# Paired mutations in a minibinder against a Fis-like DNA-binding protein

## The starting design and how it sat

The target was a putative Fis-like DNA-binding protein from Gammaproteobacteria, and the binder was a 92-residue helical minibinder. Every structure and every outcome below was computed; none was measured in an assay.

Target sequence: MNGKLLKVHTKDALDNYFDNLNGQKPGDLYSLVLGQVEEPLFKVVMNYTNGNQSRASQILGINRGTLRKKLKTYSITS

Starting design: EEEEEEAEAAAEEEEEDDEGVSPPTKQLRKARRSFRRTLARLVKRIEKAQEKAAGGDKKAKKALDKLMKRLYKLADDFADRLAELIEELKKS

This is the structural model for those sequences.
Amino acid sequence: MNGKLLKVHTKDALDNYFDNLNGQKPGDLYSLVLGQVEEPLFKVVMNYTNGNQSRASQILGINRGTLRKKLKTYSITS
Amino acid sequence: EEEEEEAEAAAEEEEEDDEGVSPPTKQLRKARRSFRRTLARLVKRIEKAQEKAAGGDKKAKKALDKLMKRLYKLADDFADRLAELIEELKKS
Repeated sequence: MNGKLLKVHTKDALDNYFDNLNGQKPGDLYSLVLGQVEEPLFKVVMNYTNGNQSRASQILGINRGTLRKKLKTYSITS
Repeated sequence: EEEEEEAEAAAEEEEEDDEGVSPPTKQLRKARRSFRRTLARLVKRIEKAQEKAAGGDKKAKKALDKLMKRLYKLADDFADRLAELIEELKKS
């Protein structure tokens, strides 16, 4: 179920990436695709921990500073 | 040179001790690491093929199409795996 929605978002992100190659550096393709997968994952984990960033970072295996940055990047409120 | 992205990913500062971590959490961390490695290698191949295809190389255009399909499948398979691991986490 989440895989189908994720596939649509990834296609849109890739289309945008290639459209922007004509005159500007569009950014890291790795980070673009990783973000499409991480955003729904982080939303689910944050909900599971009731907004507890310390618990979420432990589950995800990343430090709290990195988690905070990614949450801001993905516009995930808690 | 091409390995710089993995080095950047490894710069994360996190407690890496998995001793007190539940099995679903350990599996989730492993799946994320495996995905990031595979994604990095695939993206590199895509960028290389894209540059050649932009120069008119028809073989590179065909290779790029195949690599893009693999990228979509990789992301889709990972999302399915994550959904399974999240369900296991909730049960524990």

The binder lay against the target mainly through its second and third helices. On helix 2, R32 formed a salt bridge with the target's E38, while L39 packed against the target's Y30, V33 and L34. On helix 3, M68, L71 and Y72 met a patch around the target's L14, F78 rested on its V37, and L82 and I86 met its L41. Each step below tested mutations on the incumbent, the best design so far.

## Step 1: E16I + A79L

The interaction made by the E16I + A79L variant was predicted to gain strength over the starting design, and both mutations were carried forward. E16, in a loop, had no steady contact; I16 packed on the target's Q58, G61 and N63 and shared a backbone hydrogen bond with G61. On helix 3, A79 had touched only the target's L6, whereas L79 also reached K7 and V37. The added nonpolar surface probably helped, though the two contributions could not be separated.

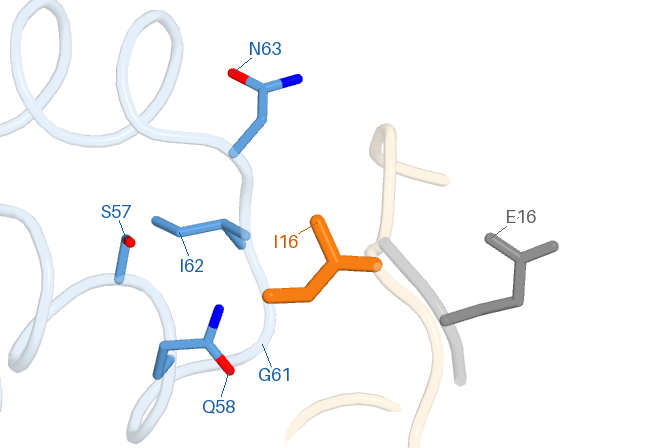
E16I, with the old side chain in gray, the new one in orange and the target's S57, Q58, G61, I62 and N63 in blue. Each close-up shows one of several predicted models, with close polar atoms joined by dashes; the text counts only contacts that most of the models share.

## Step 2: F35M + L71A

Predicted engagement of the target by the F35M + L71A variant waned, and the incumbent stayed. On helix 2, M35 kept F35's packing on the target's L34 and V37. On helix 3, L71 had packed on the target's L14, F18, L29 and V33, but A71 barely reached L14. The small alanine probably left that nonpolar patch poorly filled, although F35M may have contributed.

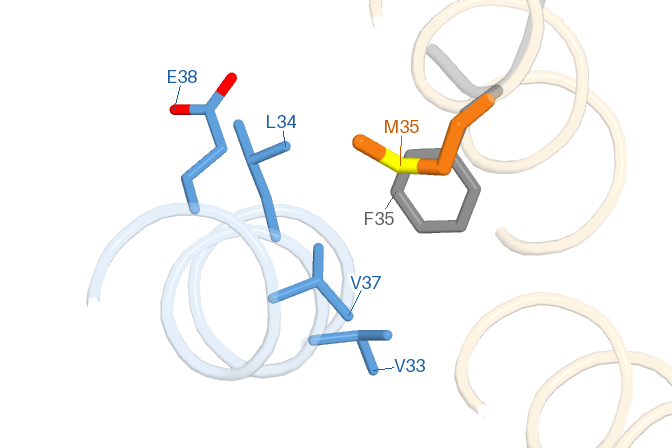
F35M beside the target's V33, L34, V37 and E38.

## Step 3: R36F + I46L

Against the incumbent, R36F + I46L was predicted to leave a much poorer binder, and neither mutation was kept. Both lie on helix 2. F36 packed on the target's L34 just as R36 had, while L46 made only slight contact with F18 and L29, where I46 had packed firmly. That loss may have mattered, but the contacts did not account for so large a decline.

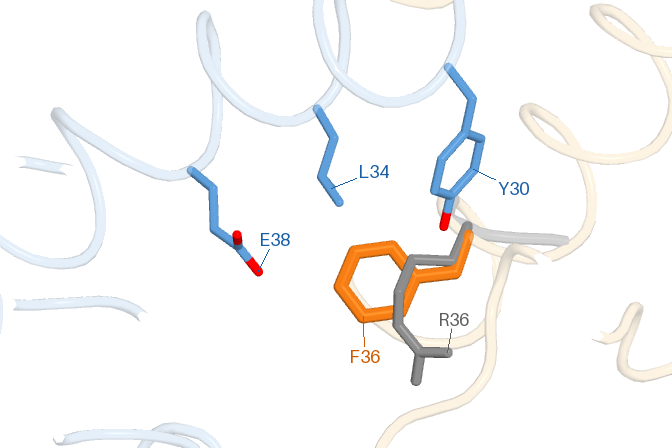
R36F beside the target's Y30, L34 and E38.

## Step 4: L71E + D76N

As a variant of the incumbent, L71E + D76N was a weaker predicted binder of the target, and it was set aside. On helix 3, E71 kept only the contact with the target's V33, losing L14, F18 and L29. N76 still packed on the target's K7, as D76 had. Nearby, Y72 lost its hydrogen bond to the backbone of D15. A charged side chain probably suited the nonpolar patch at 71 badly.

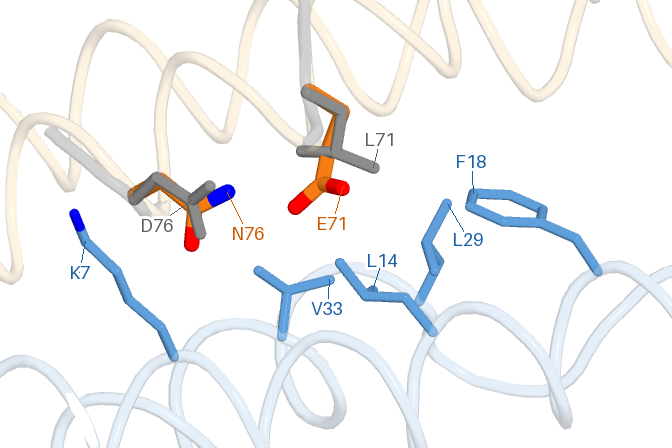
L71E and D76N beside the target's K7, L14, F18, L29 and V33.

## Step 5: L39Y + L71M

The predicted binding verdict on L39Y + L71M was a marked worsening, so the incumbent stood. Y39 kept L39's packing on the target's Y30, V33 and L34 and added hydrogen bonds to the backbone of L29, Y30 and L34. M71, however, packed only on F18, and the binder's R32 lost its contact with L41 and its hydrogen bond to the backbone of L60. The new polar contacts apparently did not repay what was lost.

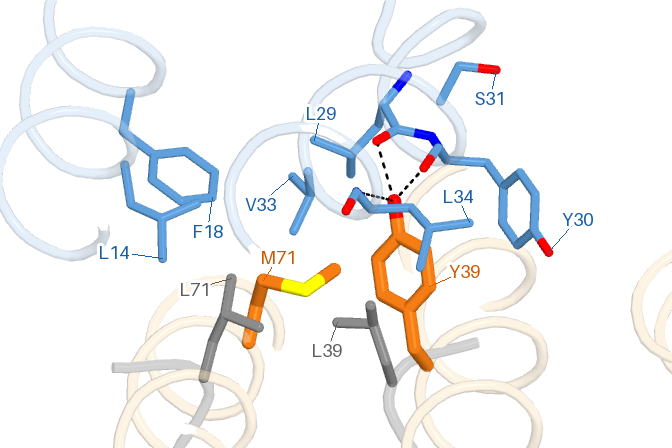
L39Y and L71M beside the target's L14, F18, L29, Y30, S31, V33 and L34.

## Step 6: E14K + L71I

Predicted binding to the target after E14K + L71I was reduced, tentatively, and the incumbent was retained. In the loop, E14's hydrogen bond to the target's N63 gave way to a backbone hydrogen bond and packing on the same residue. On helix 3, I71 held L14 and V33 but lost F18 and L29. Isoleucine is as greasy as leucine, so if position 71 was to blame, shape was the likelier cause.

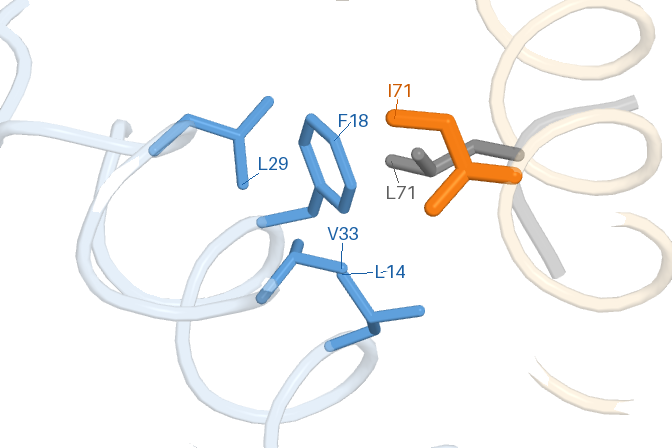
L71I beside the target's L14, F18, L29 and V33.

## Step 7: R32Y + V43Y

The interaction made by the R32Y + V43Y variant was predicted to lose strength against the incumbent, which remained in place. On helix 2, Y32 replaced the salt bridge to the target's E38 with a hydrogen bond; it packed on L41, F42 and L60 but lost the hydrogen bond to L60's backbone. Y43 exchanged V43's contact with L29 for P26 and G27, still touching Y30. Losing the positive charge opposite E38 was a plausible cost.

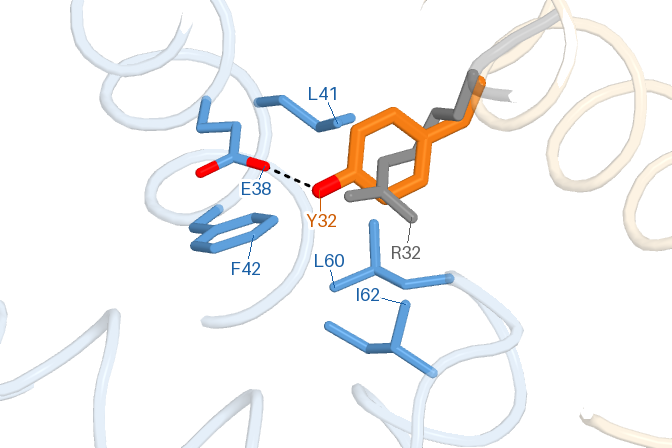
R32Y beside the target's E38, L41, F42, L60 and I62.

## Step 8: L28W + L39M

Predicted engagement of the target by the L28W + L39M variant waned sharply, and neither mutation was adopted. On helix 2, L28 had only grazed the target's L41 and I59, whereas W28 packed on L41. M39 kept L39's three partners, Y30, V33 and L34. In the loop, E13 lost its salt bridge with the target's K70 and E14 its hydrogen bond to N63. These losses at the edge did not clearly explain the size of the drop.

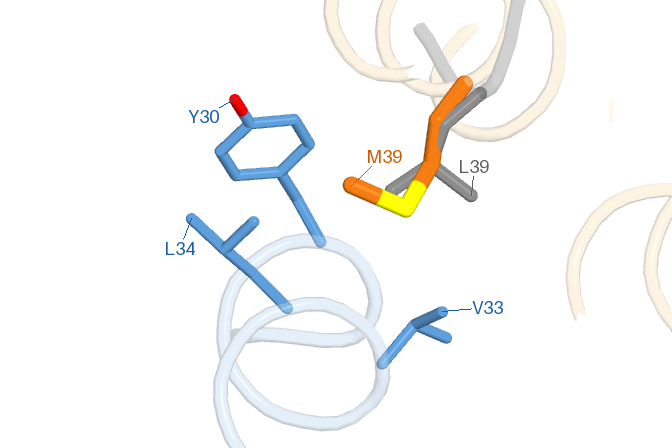
L39M beside the target's Y30, V33 and L34.

## Step 9: L28I + L39Y

Against the incumbent, L28I + L39Y was predicted to leave a far poorer binder, and the design stayed as it was. I28 barely touched the target's I59 and no longer reached L41. Y39 again packed on Y30, V33 and L34, with hydrogen bonds to the backbone of L29 and Y30. Elsewhere, the binder's F35 lost L34 and I46 lost F18. Tyrosine's extra size and polarity may have disturbed this nonpolar seam, but L28I was changed too.

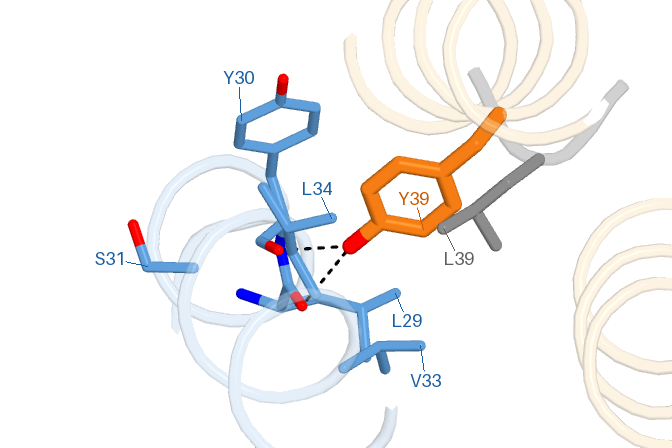
L39Y beside the target's L29, Y30, S31, V33 and L34.

## Step 10: F78L + L82Y

As a variant of the incumbent, F78L + L82Y was predicted to bind the target about equally well, and it was not carried forward. On helix 3, L78 kept F78's packing on the target's V37. Y82 held L41 and gained V37 but gave up M1. Y72 lost its contacts with D15 and F18, while L28 gained L41. Both replacements still offered substantial nonpolar surface, which may be why little changed overall.

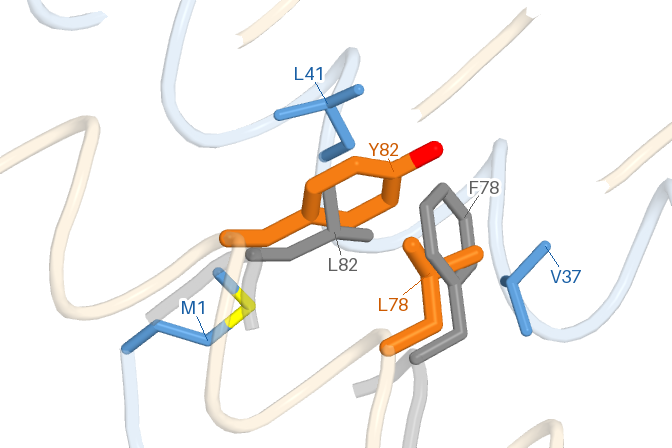
L82Y and F78L beside the target's M1, V37 and L41.

## Step 11: E13D + L28R

The predicted binding verdict on E13D + L28R was a worsening, and the incumbent was kept. In the loop, D13 lost E13's salt bridge with the target's K70 and packed on I62, remaining close to the like-charged E38. On helix 2, R28 packed on I59 and hydrogen-bonded to its backbone. The binder's T25 lost I59, and I16 lost Q58. Aspartate's shorter side chain may explain the broken salt bridge, but not necessarily the whole decline.

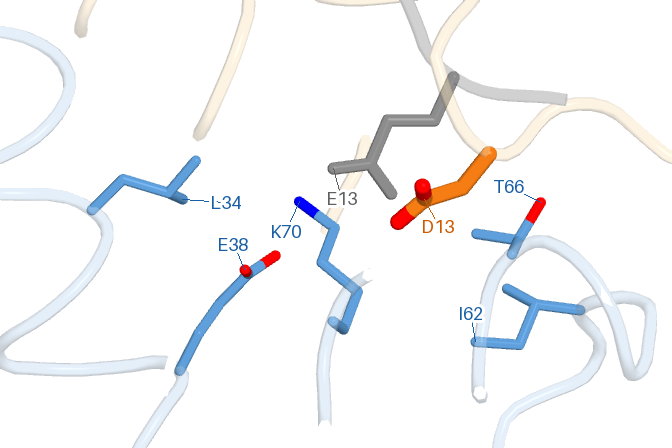
E13D beside the target's L34, E38, I62, T66 and K70.

## Step 12: D80S + L82K

Predicted binding to the target after D80S + L82K was reduced, tentatively, and both mutations were dropped. On helix 3, D80 had formed a salt bridge with the target's K7; S80 made no steady contact. K82 still packed on L41 but lost M1. On helix 2, R32 lost L41 and its hydrogen bond to the backbone of L60. Removing the negative charge opposite K7 was a likely cost, shared in unknown proportion with L82K.

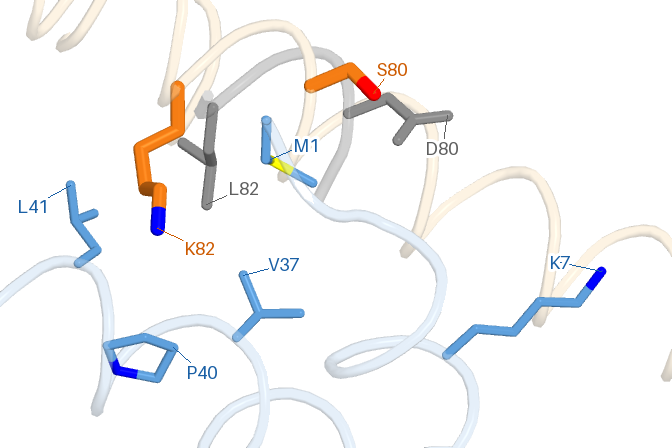
L82K and D80S beside the target's M1, K7, V37, P40 and L41.

## Step 13: E14L + L71R

The interaction made by the E14L + L71R variant was predicted to lose strength against the incumbent, which was left unchanged. The modelled binder shifted on the target. L14 in the binder's loop kept only a backbone hydrogen bond with the target's N63, and R71 barely met L29 and V33. R32 and R36 on helix 2 also lost contacts. A positive charge probably fitted the nonpolar patch at 71 no better than a negative one had.

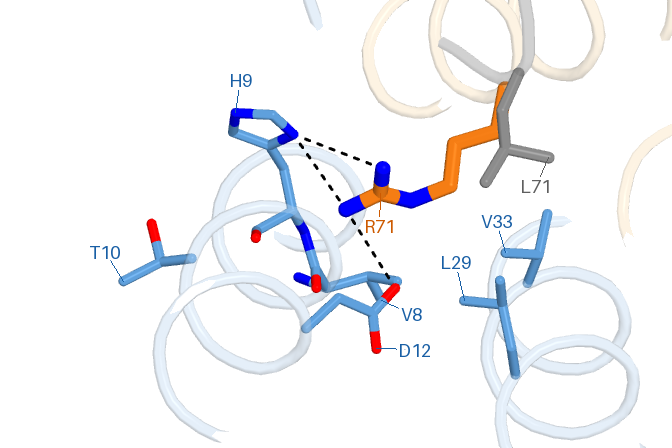
L71R, with the old binder laid onto the new pose, beside the target's V8, H9, T10, D12, L29 and V33.

## Step 14: A83V + L89I

Predicted engagement of the target by the A83V + L89I variant intensified, and both mutations joined the incumbent. On helix 3, A83 had barely touched the target's M1, while V83 packed on it. I89 made weaker contact than L89 with Y48 and I59 and lost its backbone hydrogen bond to Y48. Valine's larger nonpolar surface may have helped, but the contacts alone did not explain the gain.

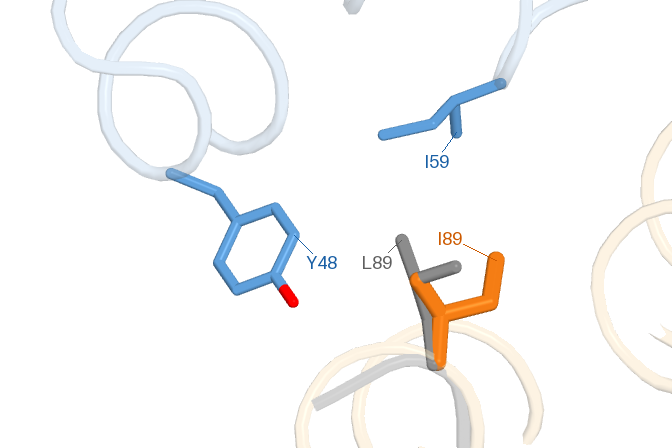
L89I beside the target's Y48 and I59.

## Step 15: R29Q + D76Y

Against the incumbent, R29Q + D76Y was predicted to leave a better binder, and both mutations were carried forward. On helix 2, Q29 kept R29's hydrogen bond to the backbone of the target's Q58, added one to I59 and still packed on G61. On helix 3, D76 had touched only K7; Y76 packed on K7 and K11. Tyrosine's larger surface probably accounted for that broader contact, though the credit remained shared.

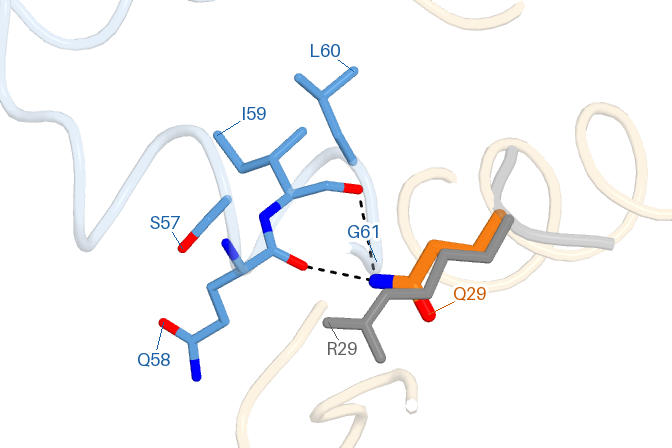
R29Q beside the target's S57, Q58, I59, L60 and G61.

## Step 16: M68W + D80N

As a variant of the incumbent, M68W + D80N was a far weaker predicted binder, and it was discarded. The modelled pose shifted. On helix 3, M68 had packed on the target's F18; W68 moved to L21 and L29. N80 barely touched K7, without D80's salt bridge. Tryptophan's bulk and the lost charge could each have contributed.

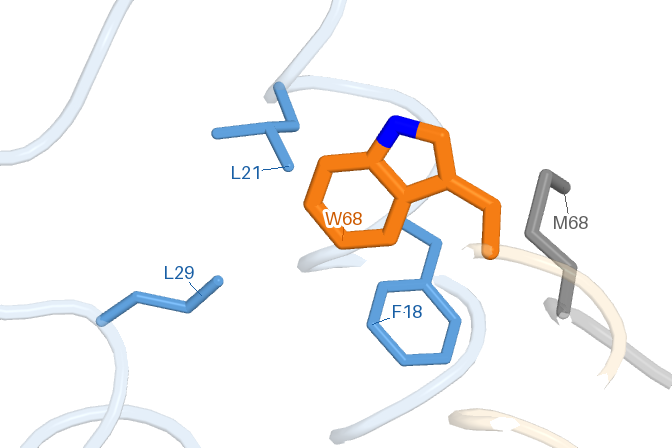
M68W beside the target's F18, L21 and L29.

## Step 17: Q50E + D80S

The predicted binding verdict on Q50E + D80S was a severe worsening, and the incumbent held. On helix 2, Q50 had only brushed the target's F18 and L21; E50 formed a salt bridge with K25. On helix 3, S80 kept a hydrogen bond to K7 in place of D80's salt bridge. R32 lost L41, and Q29 lost its hydrogen bond to the backbone of I59. The new charge pair evidently did not offset the combined losses.

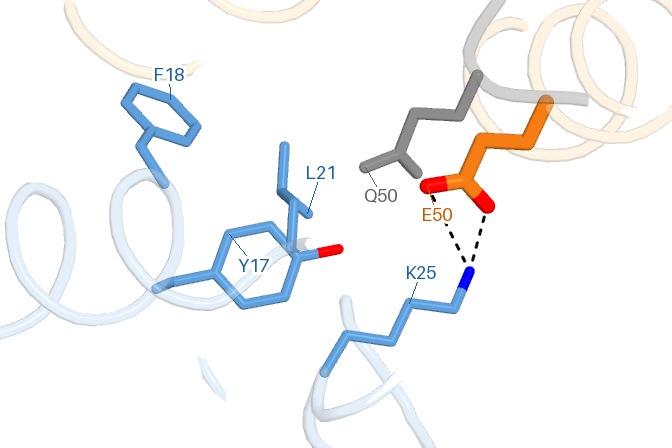
Q50E beside the target's Y17, F18, L21 and K25.

## Step 18: E47N + F78N

Predicted binding to the target after E47N + F78N was greatly reduced, if tentatively, and neither mutation was kept. On helix 2, E47 had packed on the target's P26; N47 made no steady contact. On helix 3, N78 likewise lost F78's packing on V37. Small, polar asparagine was probably a poor substitute for an aromatic ring beside valine.

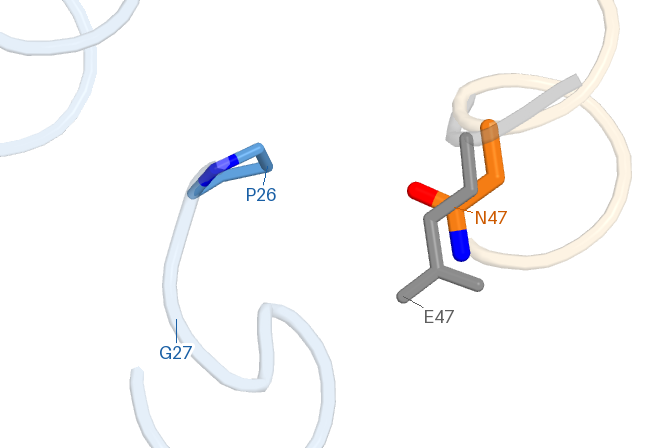
E47N beside the target's P26 and G27.

## Step 19: Y76Q + F78W

The interaction made by the Y76Q + F78W variant was predicted to lose a great deal of strength against the incumbent, which stayed in place. On helix 3, Q76 kept the target's K7 but lost K11, and W78 made no steady contact where F78 had packed on V37. Tryptophan is nonpolar enough for this site, so its greater size was the likelier difficulty.

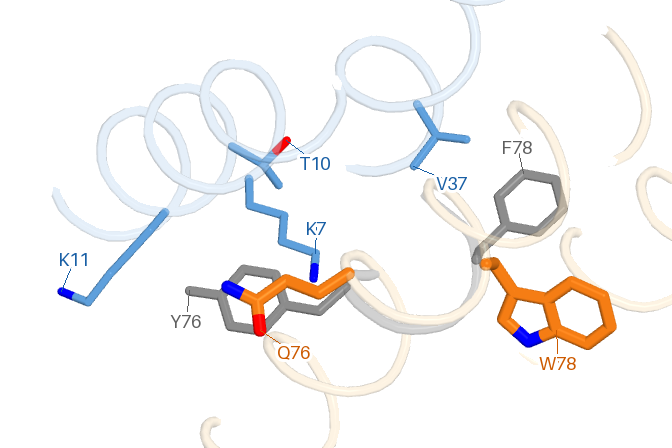
Y76Q and F78W beside the target's K7, T10, K11 and V37.

## The best design

The best design was the incumbent from step 15, carrying E16I, R29Q, D76Y, A79L, A83V and L89I. It was predicted to bind far more strongly than the starting design. In its final model, I16 and V83 no longer made steady contacts, so their value remained uncertain.

Final design: EEEEEEAEAAAEEEEIDDEGVSPPTKQLQKARRSFRRTLARLVKRIEKAQEKAAGGDKKAKKALDKLMKRLYKLAYDFLDRLVELIEEIKKS

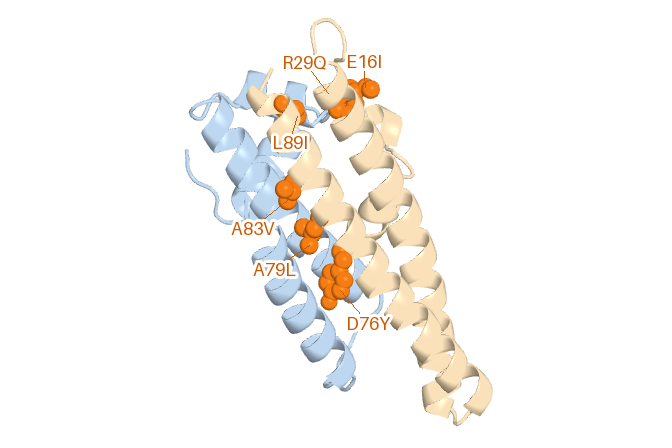
The whole final complex, with the target in pale blue, the binder in pale orange and the side chains that differ from the start as orange spheres.

## What this target wants from a binder

The predictions favored a nonpolar core flanked by well-placed charges. Position 71 was the most consistent: alanine, glutamate, methionine, isoleucine and arginine all appeared in weaker pairs, which favors leucine against the target's L14, F18, L29 and V33. Leucine was also favored at 39, facing Y30, V33 and L34, since both pairs with tyrosine and the one with methionine fell far behind. At 78, beside V37, phenylalanine was the safe choice; leucine was tolerated in a neutral pair, while asparagine and tryptophan came with large losses.

Around this core, the predictions favored arginine at 32 for E38 and aspartate at 80 for K7; every pair that replaced either one scored worse. Leucine at 79 and tyrosine at 76 were favored for covering K7 and its neighbors, and glutamine at 29 for hydrogen bonding to the backbone of Q58 and I59.

What to avoid is charge at 71, shrinking side chains in the core, and giving up the salt bridges at 32 and 80. New hydrogen bonds or salt bridges did not guarantee a gain, as Y39 and E50 showed. Because all the mutations were tested in pairs, these single-position lessons remain inferences.